Fitting a nanobody to a Serratia leucine rich repeat variant

The surface this nanobody covers is built mostly from helices, with a few loops between them. It belongs to a leucine rich repeat variant protein from Serratia, possibly a single domain of it, and it mixes aromatic and other nonpolar side chains with charges of both signs.

Target sequence: MINSAKEFITLRESDNPDDYHRAIHEDIHADVWDDVIDNHPDMKVWIIANKNVPLRILKKLVNDQNKDVRFSIAMKRKLDFDLFDKLASDEDYSVRLCIARNKKVPTEILKKLSNDHEETIREVANQKLGN

Starting nanobody: QVQLQESGGGLVQAGGSLRLSCAASGRTLFISAMGWFRQAPGKEREFVAAIRLRSGETKYVDSVKGRFTISRDNSKNTVYLEMNSLKPEDTAVYYCGAKLANEENTTDPDEYFYWGQGTQVTVSS

Computed backbone of the complex, before any changes:
């Protein structure tokens, strides 16, 4: 278990493959999520990459001003419908495309994206819908 | 957005060598691994080699082990494929792919988010 923001950052920044693997897969103590978000904003994208990230953290960050944070959320397969819906309407083209390509994207969200103003997003959505 | 540009393809005699390059530009922050895939006419795109950019860990399809070497230069956001002892069956279009930060399967082309346009490698007997 990762028990501090310092431990998480050390593991994430390590060149040792085992340390990097721990940062992605190991459980993180409940207090560490909020500490990283509040005090280490450059690490937001990396703590979201952890496989145990709580849905509440994704929802807390879905409106983040940094499109890279929103993009990192869009890569998650554990999104609920509300997160899919919100990110499918994101102002950033790359975030919306990421949702269209997400392996867990609901059919309803693909239908919405089939009407996106960007041609590439419409093409991806239609391909997945079988159109 | 990420753009991938392959270079270094060409025509070579069997037993010869080529070095492929793939340069990544744009929003490269989320790229966790890069790989080479190849596609012969009428065939599916098949895995050749991959490298995890942070760790340097590599993986190869069995048919190229000992002949091909994948490497990286993180300062240039570039990966290389050194191809030695080339055989006619290595003839294909070689594609560079970039994988986003999910860290797991580097051999599955469906797990790659960005692709280059490809570079032709032709090995004559």
């Amino acid at each position: 278990m990762i028990n501090s923001a310092k431990e998480f950052i050390t593991l994430r920044e390590s060149d040792n493959p085992d340390d990097y693997h721990r940062a992605i897969h190991e459980d993180i103590h409940a207090d560490v999520w909020d500490d990283v978000i509040d005090n280490h904003p450059d690490m937001k994208v990396w703590i979201i990459a952890n496989k145990n990230v709580p849905l509440r953290i994704l929802k807390k960050l879905v409106n983040d001003q940094n499109k890279d944070v929103r993009f990192s959320i869009a890569m998650k397969r554990k999104l609920d419908f509300d997160l899919f819906d919100k990110l499918a309407s994101d102002e950033d083209y790359s975030v919306r495309l990421c949702i269209a390509r997400n392996k867990k994207v609901p059919t309803e969200i693909l239908k919405k994206l089939s009407n996106d103003h960007e041609e590439t997003i419409r093409e991806v959505a239609n391909q997945k819908l079988g159109n | 957005q990420v753009q991938l540009q392959e270079s270094g393809g060409g025509l070579v005699q069997a037993g010869g060598s080529l070095r492929l390059s793939c340069a990544a530009s744009g929003r490269t922050l989320f790229i966790s691994a890069m790989g080479w895939f190849r596609q012969a006419p009428g065939k599916e795109r098949e895995f050749v080699a991959a490298i995890r950019l942070r760790s340097g860990e590599t993986k190869y399809v069995d048919s190229v082990k000992g002949r091909f070497t994948i490497s990286r230069d993180n300062s240039k956001n570039t990966v290389y494929l050194e191809m030695n002892s080339l055989k006619p069956e290595d003839t294909a279009v070689y594609y560079c792919g970039a994988k986003l930060a999910n860290e797991e399967n580097t051999t599955d082309p469906d797990e790659y988010f960005y692709w280059g346009q490809g570079t032709q490698v032709t090995v004559s007997s």

Every structure and binding outcome here is a computed prediction, untested by experiment. Residues are numbered sequentially along each chain, not by an antibody scheme. Each round makes one or more replacements in the baseline, the best nanobody so far.

Round 1 tries L29R/R54F/F113Y, one replacement in each of the nanobody's binding loops, or CDRs. Leu29 in CDR1 rests against the target's Trp46 and Asp68. Arg54 in CDR2 touches target Tyr20 and hydrogen-bonds to the backbone of Arg12 and Glu13, while Phe113 in CDR3 meets target Cys98 and Arg101. The combination seems to hurt predicted binding. The variant has no reliable placement on the target, and no single replacement can be blamed.

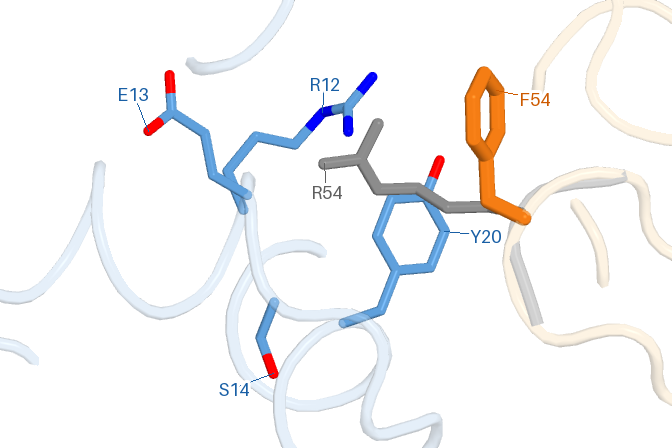
R54F near target Arg12, Glu13 and Tyr20, with the variant laid onto the earlier pose, the old side chain gray, the new one orange and the target's residues blue. Throughout, dashed lines are the polar contacts of just the one model drawn; some don't hold up in repeat predictions, and the text doesn't count them.

Round 2 tries S55L/D110S/F113Y. Ser55 in CDR2 grazes target Pro17, Asp110 in CDR3 grazes target Lys103, and Phe113 adds a backbone hydrogen bond to its contact with target Arg101. The model says the trio strengthens the interface, and it becomes the baseline. Leu55 lies against target Asp15 and Pro17, Ser110 stays peripheral, and Tyr113 leans on target Arg101 without the hydrogen bond or the Cys98 contact. Elsewhere, the nanobody's Gln1 and Asn102 settle against target Ser94 and Ile24, respectively. This round alone cannot divide the credit.

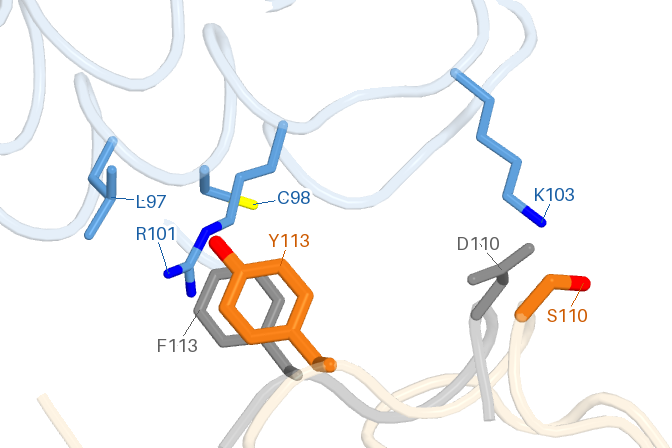
F113Y and D110S beside target Leu97, Cys98, Arg101 and Lys103.

Round 3 makes R52K in CDR2, where the arginine has no lasting contact with the target. Predicted binding comes out far weaker than for the baseline, and the model cannot settle on a complex. The contacts do not explain this, though arginine may support the loop's shape in a way lysine cannot.

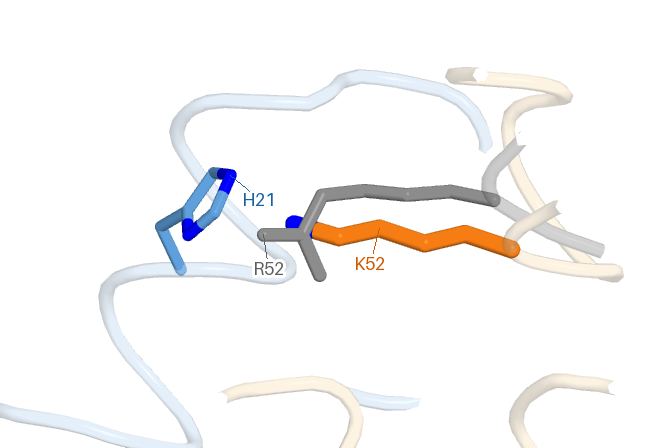
R52K with target His21.

Round 4 makes R27D in CDR1. Arg27 forms salt bridges with target Asp68 and Asp92, but also lies against the similarly charged target Lys67. Versus the baseline, the variant is predicted to be the weaker binder. No dependable structure emerges, so lost salt bridges are only a possible cause, in this particular sequence.

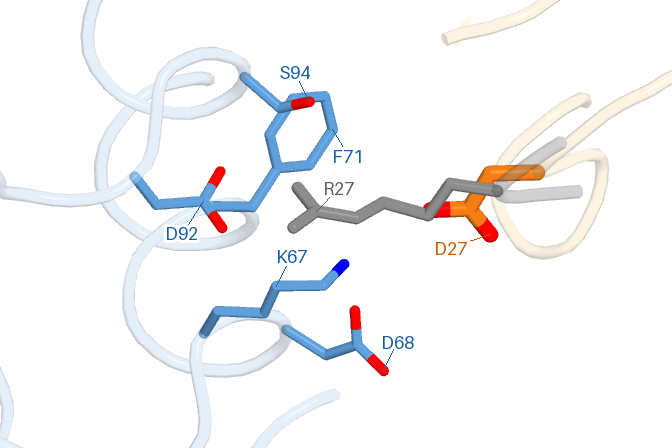
R27D among target Lys67, Asp68, Phe71, Asp92 and Ser94.

Round 5 combines L29I/R54T/Y114W. Leu29 touches target Trp46 and Asp68, Arg54 bonds to the target backbone from Arg12 to Ser14, and Tyr114 in CDR3 brushes target Phe71 and Arg101. The set is expected to impair binding severely. Its position on the target is uncertain, and any of the replacements could be responsible.

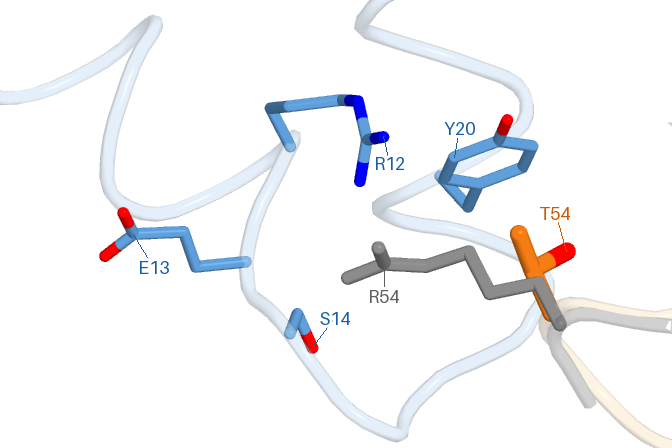
R54T beside target Arg12, Glu13, Ser14 and Tyr20.

Round 6 makes Y113F, removing the hydroxyl from the ring that leans on target Arg101. Against the baseline, it likely loses on predicted binding, and it yields no trustworthy complex. Because this undoes just one replacement from round 2, it suggests that Tyr113 contributed to that gain.

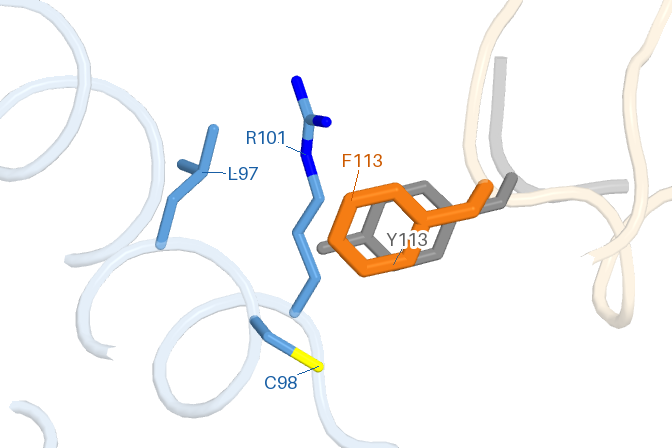
Y113F with target Leu97, Cys98 and Arg101.

Round 7 makes R54V. Besides its hydrogen bonds to the target backbone, Arg54 presses against target Glu13 and Tyr20, close to the positive charge of Arg12. The replacement seems to hurt modelled binding. Val54 keeps only the contact with target Tyr20, which Leu55 now also touches, and the packing that nanobody Gln1 and Asn102 gained in round 2 disappears. Valine's side chain cannot donate hydrogen bonds, and those are probably worth more than relief from charge repulsion.

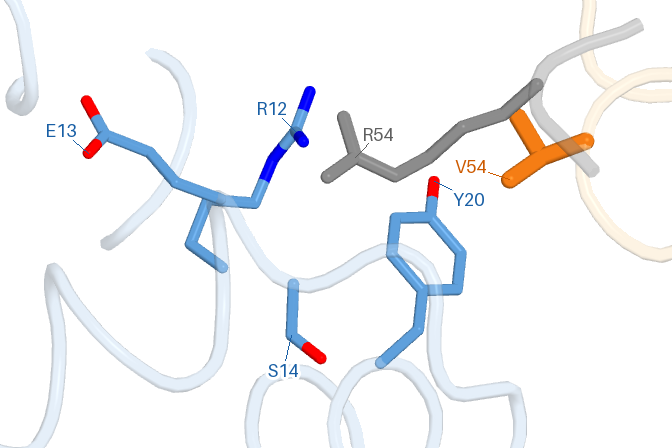
R54V near target Arg12, Glu13, Ser14 and Tyr20.

Round 8 makes E104Y in CDR3, where the glutamate skims target His21 and His25. The model says this greatly weakens the interface, and offers no firm placement. An acid may suit these histidines better than a bulky ring, but such light contacts hardly account for so large a drop.

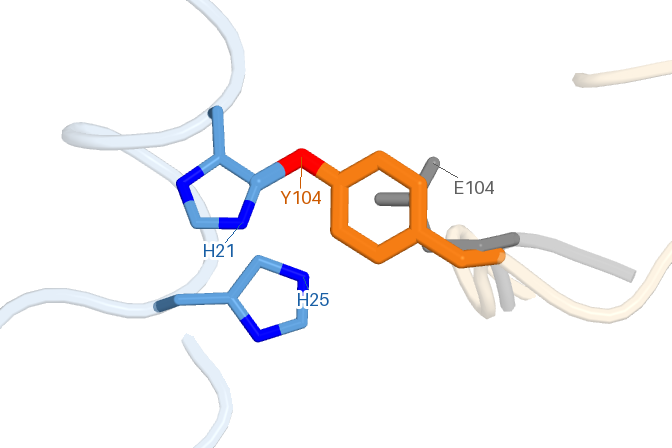
E104Y beside target His21 and His25.

Round 9 makes R54I, again replacing the arginine that bonds to the target backbone and touches target Glu13 and Tyr20. Computed binding comes out weaker than for the baseline. Ile54 meets only target Tyr20, as valine did. Changes elsewhere, including a contact between nanobody Tyr113 and target Cys98, do not compensate. A larger nonpolar side chain apparently cannot stand in for arginine's reach and hydrogen bonding either.

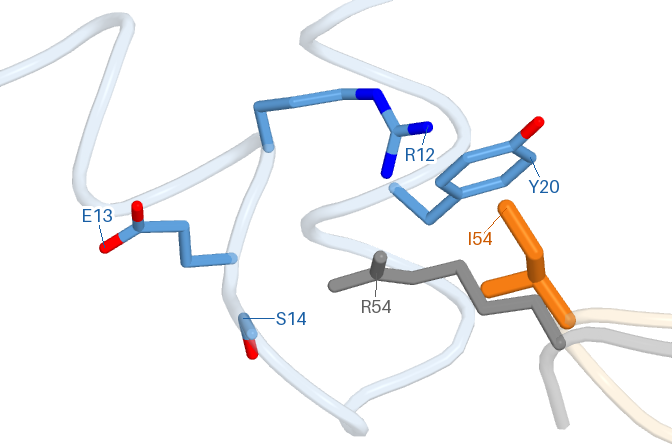
R54I with target Arg12, Glu13, Ser14 and Tyr20.

Round 10 makes Y114R, at a tyrosine in light contact with target Phe71 and Arg101. Versus the baseline, the variant is predicted to be a much weaker binder, with no well-defined complex. A positive charge near target Arg101 may be unwelcome, or the ring may help brace CDR3.

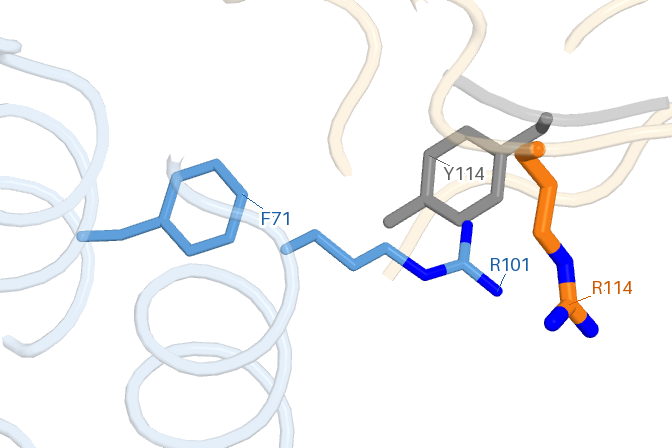
Y114R near target Phe71 and Arg101.

Round 11 makes K99L in CDR3, at a lysine with no consistent target contact. It probably improves binding, by the model's estimate, and joins the baseline. Leu99 does not engage the target either. However, nanobody Asn102 leaves target Ile24 to touch Met75 and bond to its backbone, and nanobody Arg27 gains a hydrogen bond to the backbone of target Lys67. The benefit looks indirect, perhaps a change in how CDR3 sits.

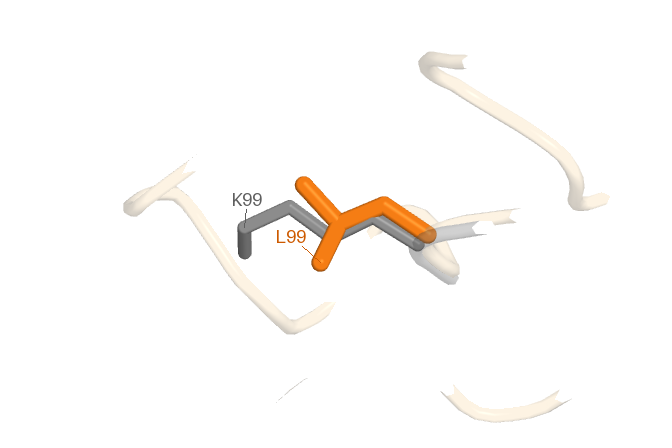
K99L, with no target residue close enough to draw.

Round 12 makes Y113D. In the current baseline, Tyr113 both lies against target Arg101 and makes a backbone hydrogen bond to it. The variant likely loses on predicted binding, by a wide margin. Asp113 hardly reaches that arginine, although nanobody Tyr114 now touches it. Nanobody Leu100 also loses target Phe71, and Gln1 loses its hydrogen bond to target Ser94. An acid looks like a natural partner for arginine, but this site appears to prefer a broad ring to rest against.

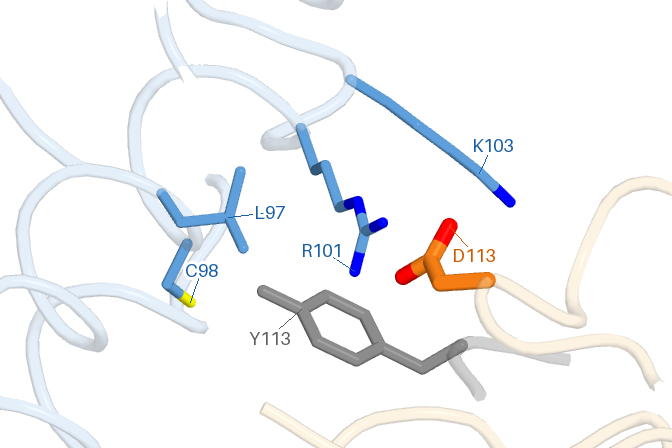
Y113D beside target Leu97, Cys98, Arg101 and Lys103.

Round 13 makes F30P in CDR1, where the phenylalanine nestles among target Val45, Asp68, Phe71, Ser72 and Met75. This seems to hurt predicted binding badly, leaving no credible docked arrangement. Proline probably cannot fill this largely nonpolar site, and it may also distort the loop.

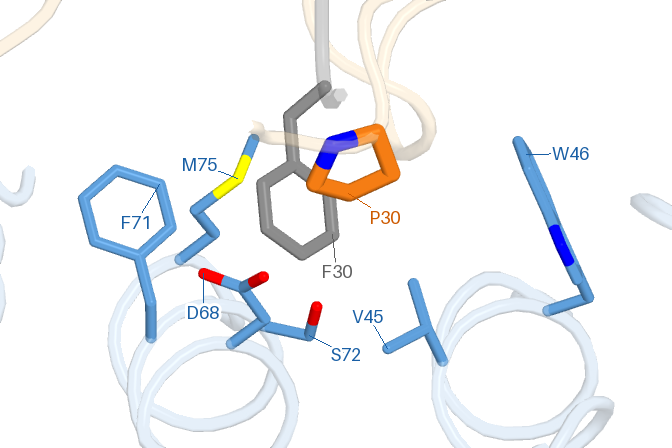
F30P among target Val45, Trp46, Asp68, Phe71, Ser72 and Met75.

Round 14 returns to R27D. Arg27 still pairs with target Asp68 and Asp92, and here it also touches target Lys67 and Phe71 and hydrogen-bonds to Ser94 and the Lys67 backbone. The model says the replacement strengthens the interface, so it is carried forward. Asp27 trades those contacts for a salt bridge with target Lys67, and nanobody Phe30 gains contact with target Trp46. Turning repulsion into attraction plausibly helps, but cannot be the whole story, since the same replacement lost in round 4. The two baselines differ only by K99L, so the benefit appears to depend on Leu99.

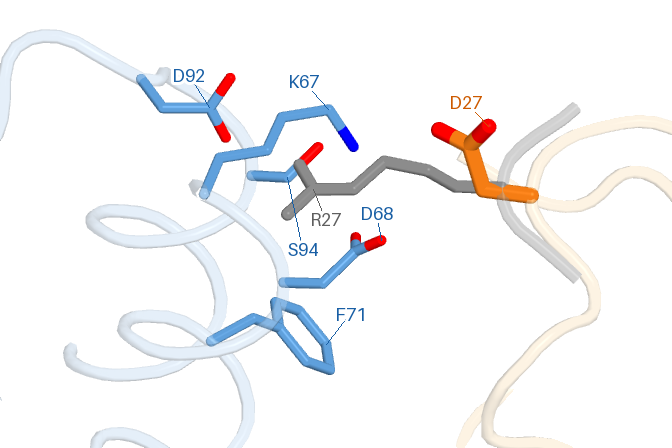
R27D with target Lys67, Asp68, Phe71, Asp92 and Ser94.

Round 15 makes F30G, removing the ring that contacts target Val45, Trp46, Asp68, Phe71, Ser72 and Met75. Predicted binding comes out far weaker than for the baseline, and the nanobody cannot be placed reliably. Flexible glycine and rigid proline both fare badly, which points to the missing ring as the shared cause.

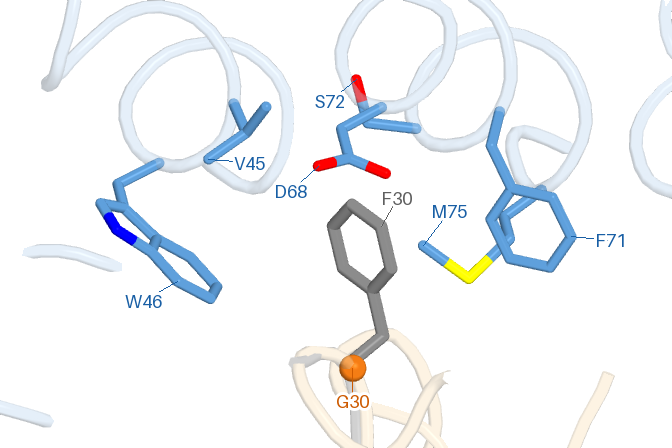
F30G laid onto the earlier pose, among target Val45, Trp46, Asp68, Phe71, Ser72 and Met75.

Round 16 makes L55T, at the leucine lying against target Asp15 and Pro17. Versus the baseline, the variant is predicted to be the stronger binder, and it is kept. Thr55 touches only target Pro17, and nanobody Arg54 loses its bond to the backbone of target Ser14. These contacts do not explain the gain, though a smaller, polar side chain may be more comfortable near the target's aspartate.

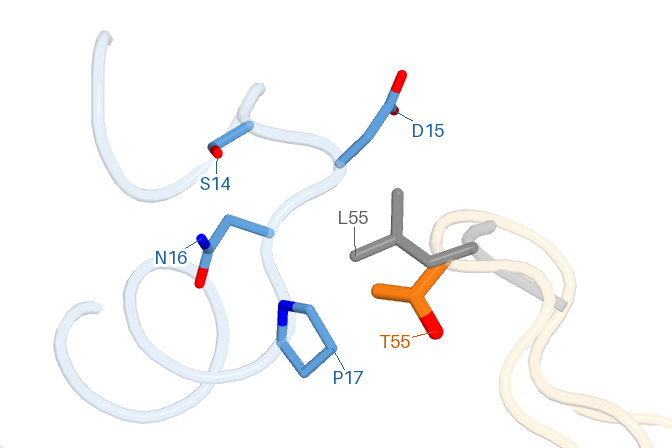
L55T beside target Ser14, Asp15, Asn16 and Pro17.

Round 17 retries Y113F, with Tyr113 resting on target Arg101 and bonding to it through the backbone. The replacement is expected to impair binding sharply. Phe113 touches target Cys98 and Arg101 but lacks that hydrogen bond. Nanobody Gln1 also loses its bond to target Ser94, although Arg54 gains bonds to the target backbone. Phenylalanine made the Arg101 bond in the starting design, so the hydroxyl is not strictly needed for it and may instead help position this part of the loop.

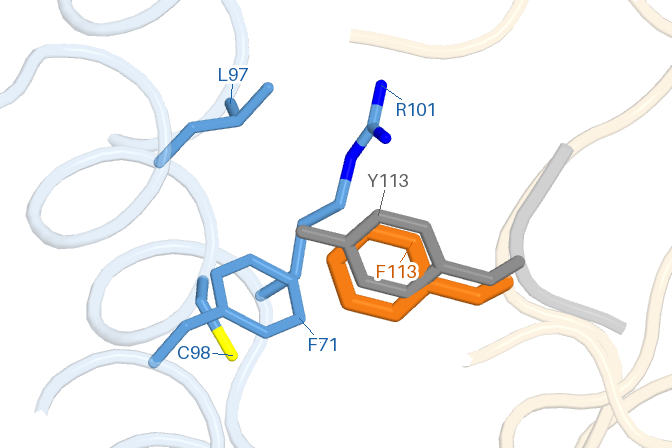
Y113F near target Phe71, Leu97, Cys98 and Arg101.

The best design overall comes from round 16. It carries R27D/S55T/K99L/D110S/F113Y, has a confidently modelled interface, and is predicted to bind far better than the starting nanobody.

Final nanobody: QVQLQESGGGLVQAGGSLRLSCAASGDTLFISAMGWFRQAPGKEREFVAAIRLRTGETKYVDSVKGRFTISRDNSKNTVYLEMNSLKPEDTAVYYCGALLANEENTTDPSEYYYWGQGTQVTVSS

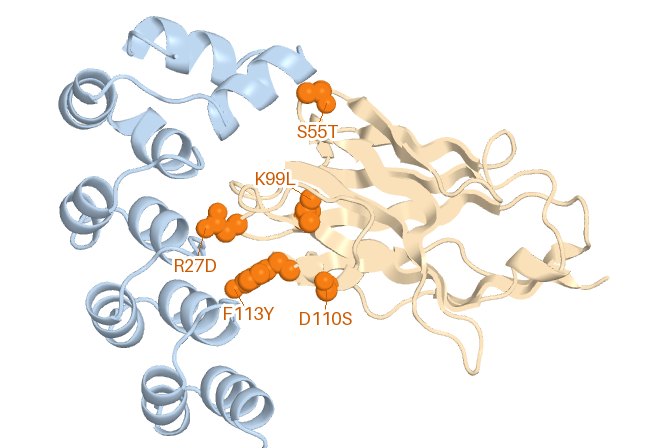
The final complex, with the target pale blue, the nanobody pale orange and the side chains that differ from the start as orange spheres.

Against this target, the predictions favor a nonpolar core built around nanobody Phe30, with Leu29 and Leu100 helping to cover target Trp46, Phe71 and Met75. They favor tyrosine at nanobody position 113, against target Arg101, and arginine at position 54, where it can hydrogen-bond to the target backbone. Threonine does better than leucine at 55, leucine better than lysine at 99, and aspartate at 27, facing target Lys67, is favored only with Leu99 in place. The final model also has polar links from nanobody Gln1, Asn102, Glu103 and Glu104 to target Ser94, Met75, Arg77 and His25, respectively, though of these only Glu104 was varied.

In the nanobody, the predictions disfavor proline or glycine at 30, valine or isoleucine at 54, and aspartate or phenylalanine at 113. They also favor keeping Arg52, Glu104 and Tyr114, where the single replacements tried are very costly even though the residues they remove have little or no contact with the target.